# A helical minibinder on a Xanthomonas DUF6869 protein

The starting design is a 69-residue, four-helix minibinder that rests its third and fourth helices against a DUF6869 domain-containing protein from Xanthomonas. Every structure here is a prediction, and every binding outcome is inferred from those structures without measurement.

Target sequence: MKPNEIQRWAQTYIEAQKRQITNTEDPLWWAVDLFFELMESKPEACWEVLVEISRCNPPEGVISIAGAGPLEDLIDSHGNRFIDQIEVEAERNSVFRKMLDAVWESSDNTTWSRIMEIRSQK

Starting binder: MSPEARRLAEVLRALGVNPTEEEVEALLTEPPAEAISIYRQLQIASGIDPKKADKRDKYAALRIMLGGR

Predicted structure:
Amino acid sequence: MKPNEIQRWAQTYIEAQKRQITNTEDPLWWAVDLFFELMESKPEACWEVLVEISRCNPPEGVISIAGAGPLEDLIDSHGNRFIDQIEVEAERNSVFRKMLDAVWESSDNTTWSRIMEIRSQK
Amino acid sequence: MSPEARRLAEVLRALGVNPTEEEVEALLTEPPAEAISIYRQLQIASGIDPKKADKRDKYAALRIMLGGR
């Protein structure tokens, strides 16, 4: 996805979560739903938007939603692919580190062991 | 019970999770990490494996619990 599209997705996602939207007819719905459409086919776009969300000064609740929701799902589905990037981003982005703290233990593979090490290195 | 609490309880019951009124209030008021932990425990108590639960259901519950913060 183009950088402007990632930025628009991130901003719309934050607003949708802040407004606690409930139905598919909401004009902001596409931003929360797009993770479902792209998680399997374009996980790099999902990664890029999660990083962008962490850089848009989201409220603490939205940080946790993004962490326990789509970031956790990215780790469950594609953790091996992104684990090095997760480590780098967690070292340089304190908001992203908070997002990572919301990820629940969802698999017992080597990826999860690395996530635990990353979170403990504060 | 507040309108927000009633809405959360309705969403959770539609997902097969049957919280007490006290549990609904905890989900809305506890710090985000604790609220997420309570939600996972409620799923398990209701016979739902959190790792296999519908992702859309999880996102909807998280939005109601945390989006107002």

Binder helix 4 lies across the target's Phe36, Ile65 and Ala68, reaching acidic Glu72 and Asp73 on one side and Gln17 and Gln20 on the other. Helix 3 runs from the target's Glu60 to Trp104. Each mutant is built on and compared with the running best, initially this design.

## Helix 4 and the start of helix 3

The first swap, p.Leu62Ile, alters a leucine resting on target Ile65 and Ala68. Predicted binding is reduced. Isoleucine keeps both contacts, but the backbones of binder Arg63 and Ile64 lose their hydrogen bonds to target Gln20. Branching close to the backbone may disturb how the helix sits.

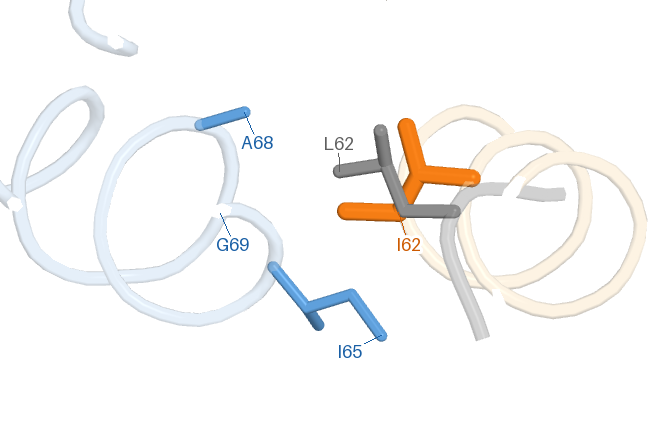
The p.Leu62Ile swap beside target Ile65, Ala68 and Gly69, with the old side chain gray, the new one orange and target residues blue. In every panel, a dashed line is a polar contact in that particular model; the text follows the consensus of the predictions, so the two can differ.

The pair p.Leu62Phe and p.Arg63Gln changes that leucine and an arginine bonded to target Gln17, Gln20 and Ile21. Predicted binding is essentially unchanged, and neither swap is kept. Phenylalanine touches target Ala68 but not Ile65, while glutamine retains the arginine's hydrogen bonds. Preserving a hydrophobe and that polar network may suffice.

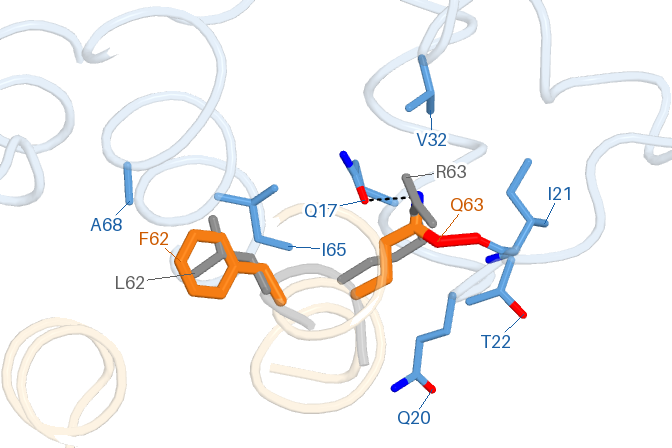
The p.Leu62Phe and p.Arg63Gln swaps near target Gln17, Gln20, Ile21, Ile65 and Ala68.

In p.Pro32Asn, the residue replaced leans on target Glu60. The swap is predicted to improve binding and enters the running best. Asparagine hydrogen-bonds to the target's Glu60 backbone and Ser64, something proline's side chain cannot do, which probably explains the gain.

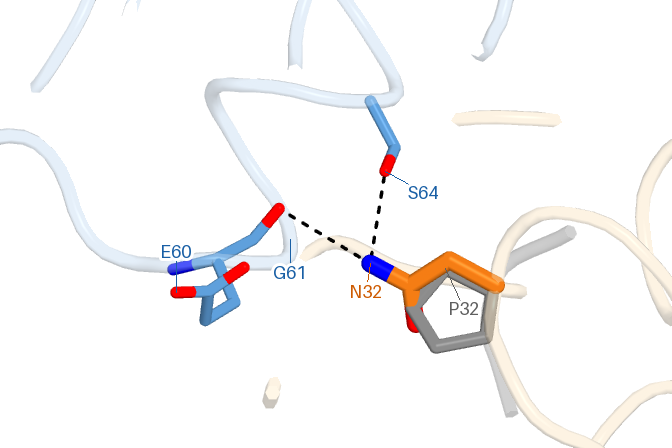
The p.Pro32Asn swap beside target Glu60, Gly61 and Ser64.

Binder Leu66, which covers target Gly61, Ser64 and Ile65, is the subject of p.Leu66Val. Predicted binding drops sharply. The mutant has no reliable docked position; valine may be too short to fill this shallow patch, and it also suits helices less well.

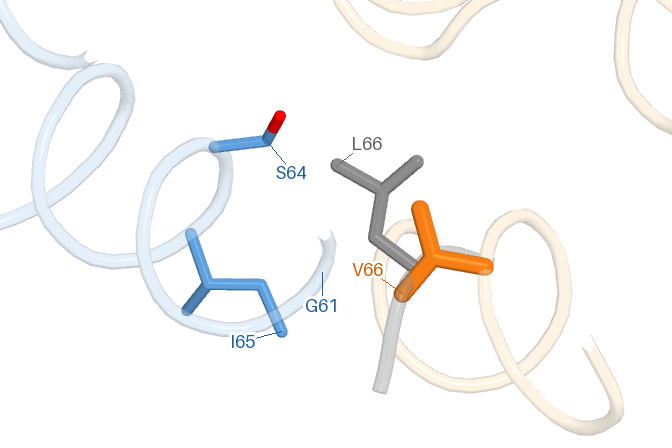
The p.Leu66Val swap beside target Gly61, Ser64 and Ile65.

Next, p.Lys55His and p.Arg69Asn replace a lysine salt-bridged to target Asp73 and a terminal arginine that grazes Pro59, Glu60 and Gly61. Together they are predicted to impair binding severely. Histidine touches target Phe36 without forming the bridge, and asparagine makes a backbone hydrogen bond with target Gly61. Removing two positive charges near acidic surfaces is a plausible cause, though their shares cannot be separated.

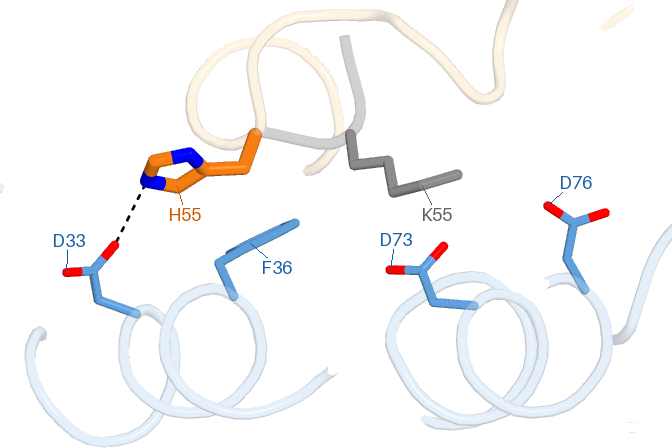
The p.Lys55His swap among target Asp33, Phe36, Asp73 and Asp76.

## The loops and the middle of helix 3

The swap p.Glu30Met concerns a loop glutamate with no lasting target contact. Predicted binding is improved, and this mutant becomes the running best. Methionine makes no steady contact either, so the contacts offer no explanation; shedding negative charge may help against an acidic target.

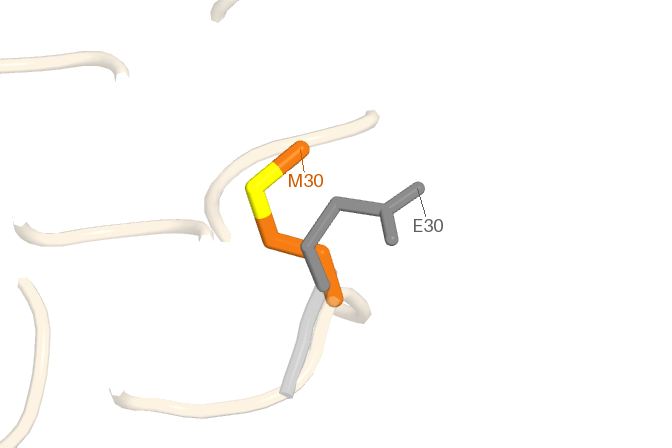
The p.Glu30Met swap, with no target residue near enough to draw.

Just past helix 4, p.Gly67Trp replaces a glycine that brushes target Gln17, Lys18, Gln20 and Ile65. A large loss of binding is predicted. The mutant finds no dependable placement, perhaps because this turn needs glycine's small size or backbone freedom.

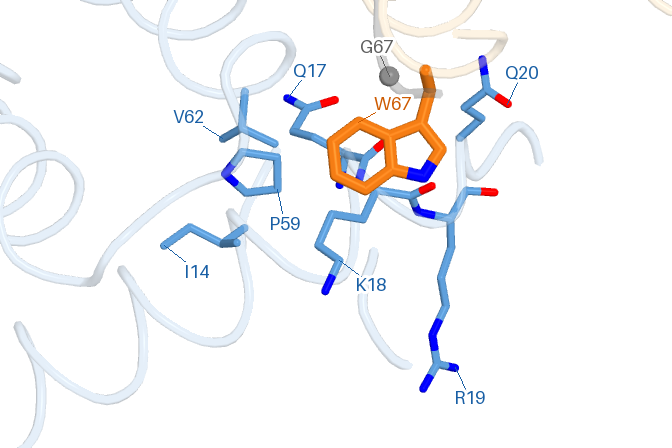
The p.Gly67Trp mutant overlaid on the earlier design's pose, near target Gln17, Lys18 and Gln20.

With p.Ile36Leu, the change falls on an isoleucine touching target Ala68. It is predicted to improve binding and is carried forward. Leucine reaches target Ala102 as well, while binder Arg40 bonds to that alanine's backbone and binder Ile44 meets target Trp104. Moving the branch outward seems to seat helix 3 better.

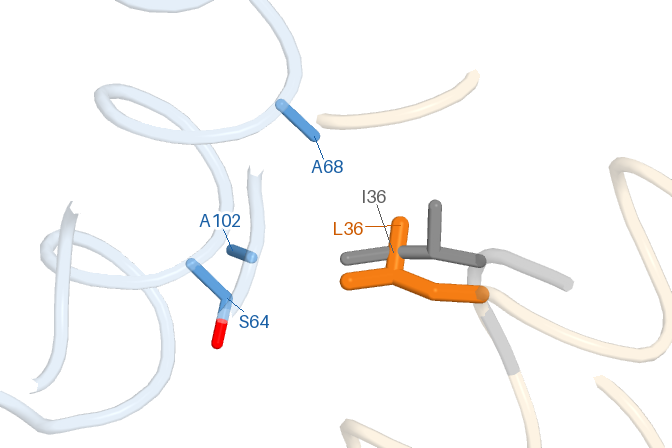
The p.Ile36Leu swap beside target Ser64, Ala68 and Ala102.

## Helix 1 and the outlying surface

One mutant combines p.Glu4Lys, at a glutamate hydrogen-bonded to target Gln20, with p.Asp57Leu, at an aspartate lacking steady target contact. Predicted binding is reduced. The lysine only skims Gln20, the leucine has no regular partner, and binder Arg63 loses hydrogen bonds to target Gln17 and Gln20. That disturbed network may be the cost.

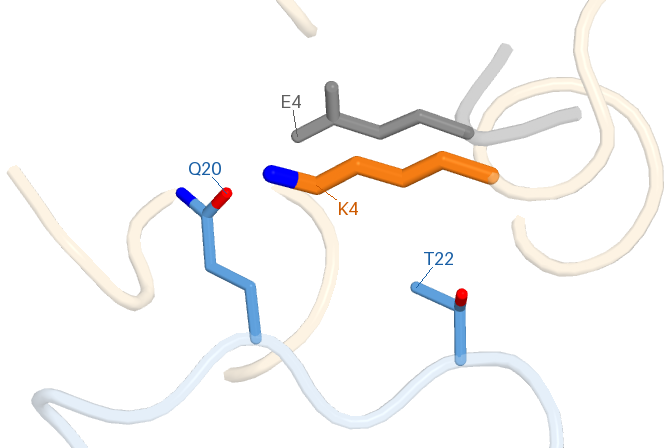
The p.Glu4Lys swap near target Gln20 and Thr22.

Another joins p.Glu4Lys, at the same Gln20 contact, to p.Glu23Asn, at a helix 2 glutamate that stays off the target. This pair is predicted to improve binding, and both swaps join the running best. Lysine now holds the bond to Gln20, while asparagine makes no steady contact. A less negative binder may be favored, but the preceding mutant shows that charge alone is insufficient, and neither swap is tested singly.

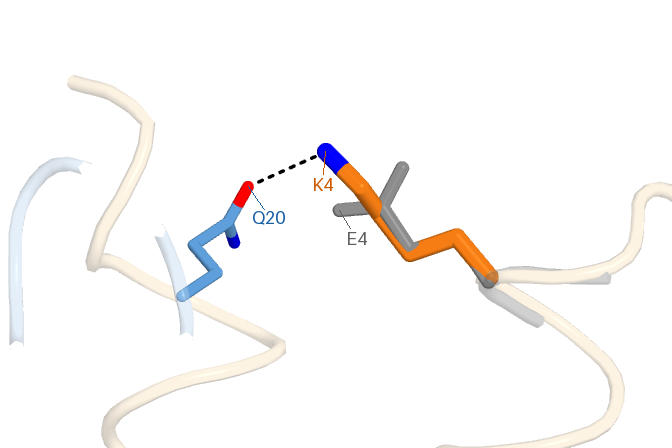
The p.Glu4Lys swap beside target Gln20.

## The rim of the interface

The swap p.Asn32Tyr replaces the asparagine bonded to target Glu60 and Ser64. Predicted binding falls steeply. Tyrosine lies against target Glu60, Gly61 and Ser64 without those bonds, and the binder shifts, losing contacts with target Ala102. The ring is probably too bulky for a site suited to a short polar group.

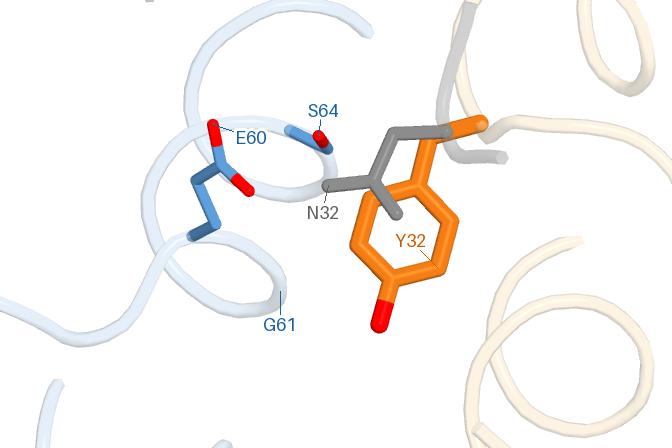
The p.Asn32Tyr swap beside target Glu60, Gly61 and Ser64.

In p.Gly67Ser, the glycine skirting target Gln17, Lys18, Gln20 and Ile65 gains a small side chain. Binding is predicted to suffer greatly. Serine presses on Gln20, and binder Lys4, Asn32 and Arg40 each lose a hydrogen bond to the target. Taken with the tryptophan result, this suggests that even modest bulk or stiffness is unwelcome.

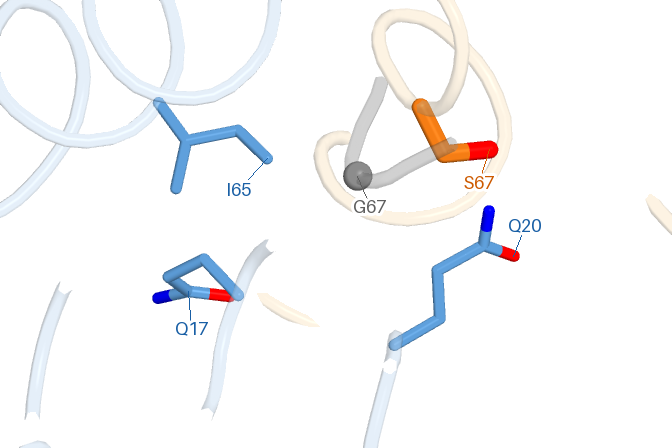
The p.Gly67Ser swap beside target Gln17, Gln20 and Ile65.

The swaps p.Lys51Arg and p.Ile64Met alter a lysine contacting target Asp76 and Trp104 and an isoleucine whose backbone bonds to target Gln20. Predicted binding is greatly reduced. Those interactions all persist, and arginine adds a hydrogen bond to target Ser106, so the contacts leave the loss unexplained.

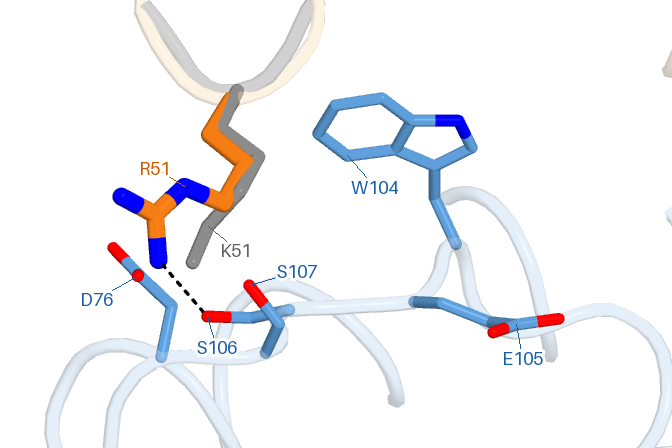
The p.Lys51Arg swap near target Asp76, Trp104 and Ser106.

Both p.Met30Ala and p.Gln41Arg replace residues with no sustained target contact. Predicted binding stays about level, and the running best stands. Neither new side chain engages the target, and the result hints that methionine itself is not essential at binder position 30.

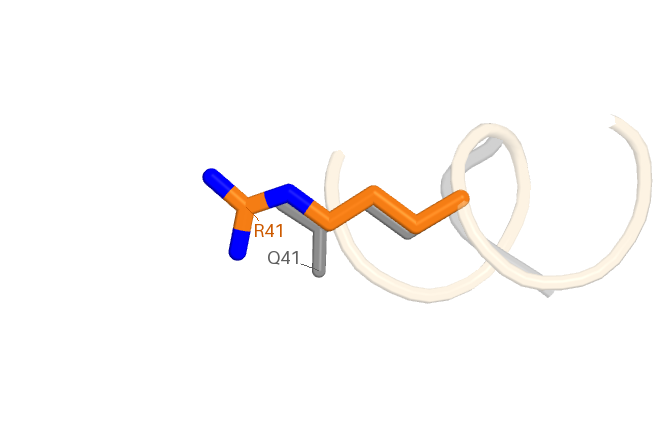
The p.Gln41Arg swap, with no target residue within drawing range.

## The hydrophobic center

The swap p.Leu62Asn exchanges the leucine on target Ile65 and Ala68 for an amide. It is predicted to impair binding heavily. Asparagine scarcely reaches either residue, and binder Ile44 leaves target Trp104. A short polar group probably covers this nonpolar patch poorly.

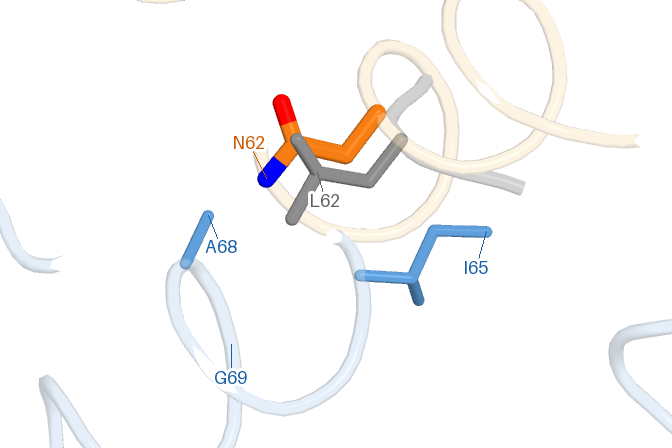
The p.Leu62Asn swap beside target Ile65, Ala68 and Gly69.

In p.Leu36Tyr, a ring replaces the leucine lying on target Ala68 and Ala102. Predicted binding is far weaker. No convincing complex emerges, and a space that accepts isoleucine or leucine is likely too tight for tyrosine.

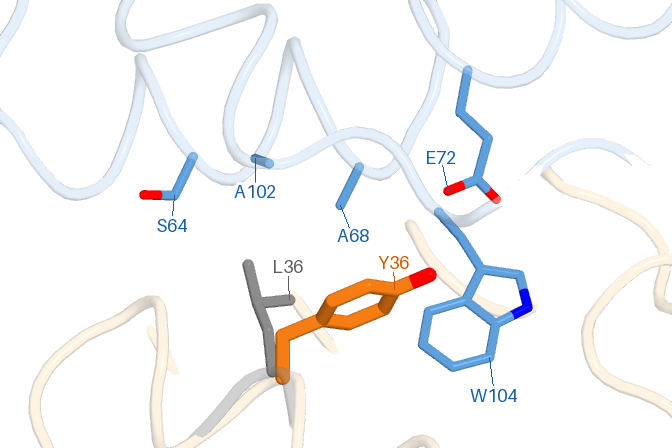
The p.Leu36Tyr mutant overlaid on the earlier design's pose, near target Ala68, Ala102 and Trp104.

## What the target wants

The best design overall carries p.Glu4Lys, p.Glu23Asn, p.Glu30Met, p.Pro32Asn and p.Ile36Leu. Its interface is modelled with confidence, and its predicted binding is far better than that of the start.

Final binder: MSPKARRLAEVLRALGVNPTEENVEALLTMPNAEALSIYRQLQIASGIDPKKADKRDKYAALRIMLGGR

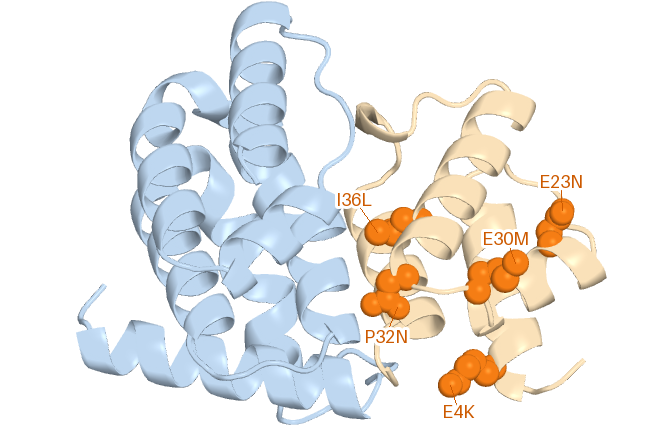
The final complex, with the target pale blue, the binder pale orange and the changed side chains as orange spheres.

The predictions favor leucines at binder positions 36, 62 and 66, covering target Ser64, Ile65, Ala68 and Ala102; phenylalanine at 62 is tolerated alongside glutamine at 63. Around this center, binder Arg40, Lys51, Lys55, Arg56 and Lys58 pair with target Asp33, Glu72, Asp73 and Asp76. Binder Tyr59 lies on target Phe36 and bonds to Asp73, while binder Ile44 and Pro50 meet target Trp104.

At the edges, the models prefer a short hydrogen-bonding residue at binder position 32, glycine at 67 and an intact network from 63 and 64 to target Gln17, Gln20 and Ile21. Fewer outlying glutamates may also help. They disfavor tyrosine at 32 or 36, early branching at 36, 62 or 66, a small polar residue at 62 and, tentatively, removing positive charge that faces the target's acids.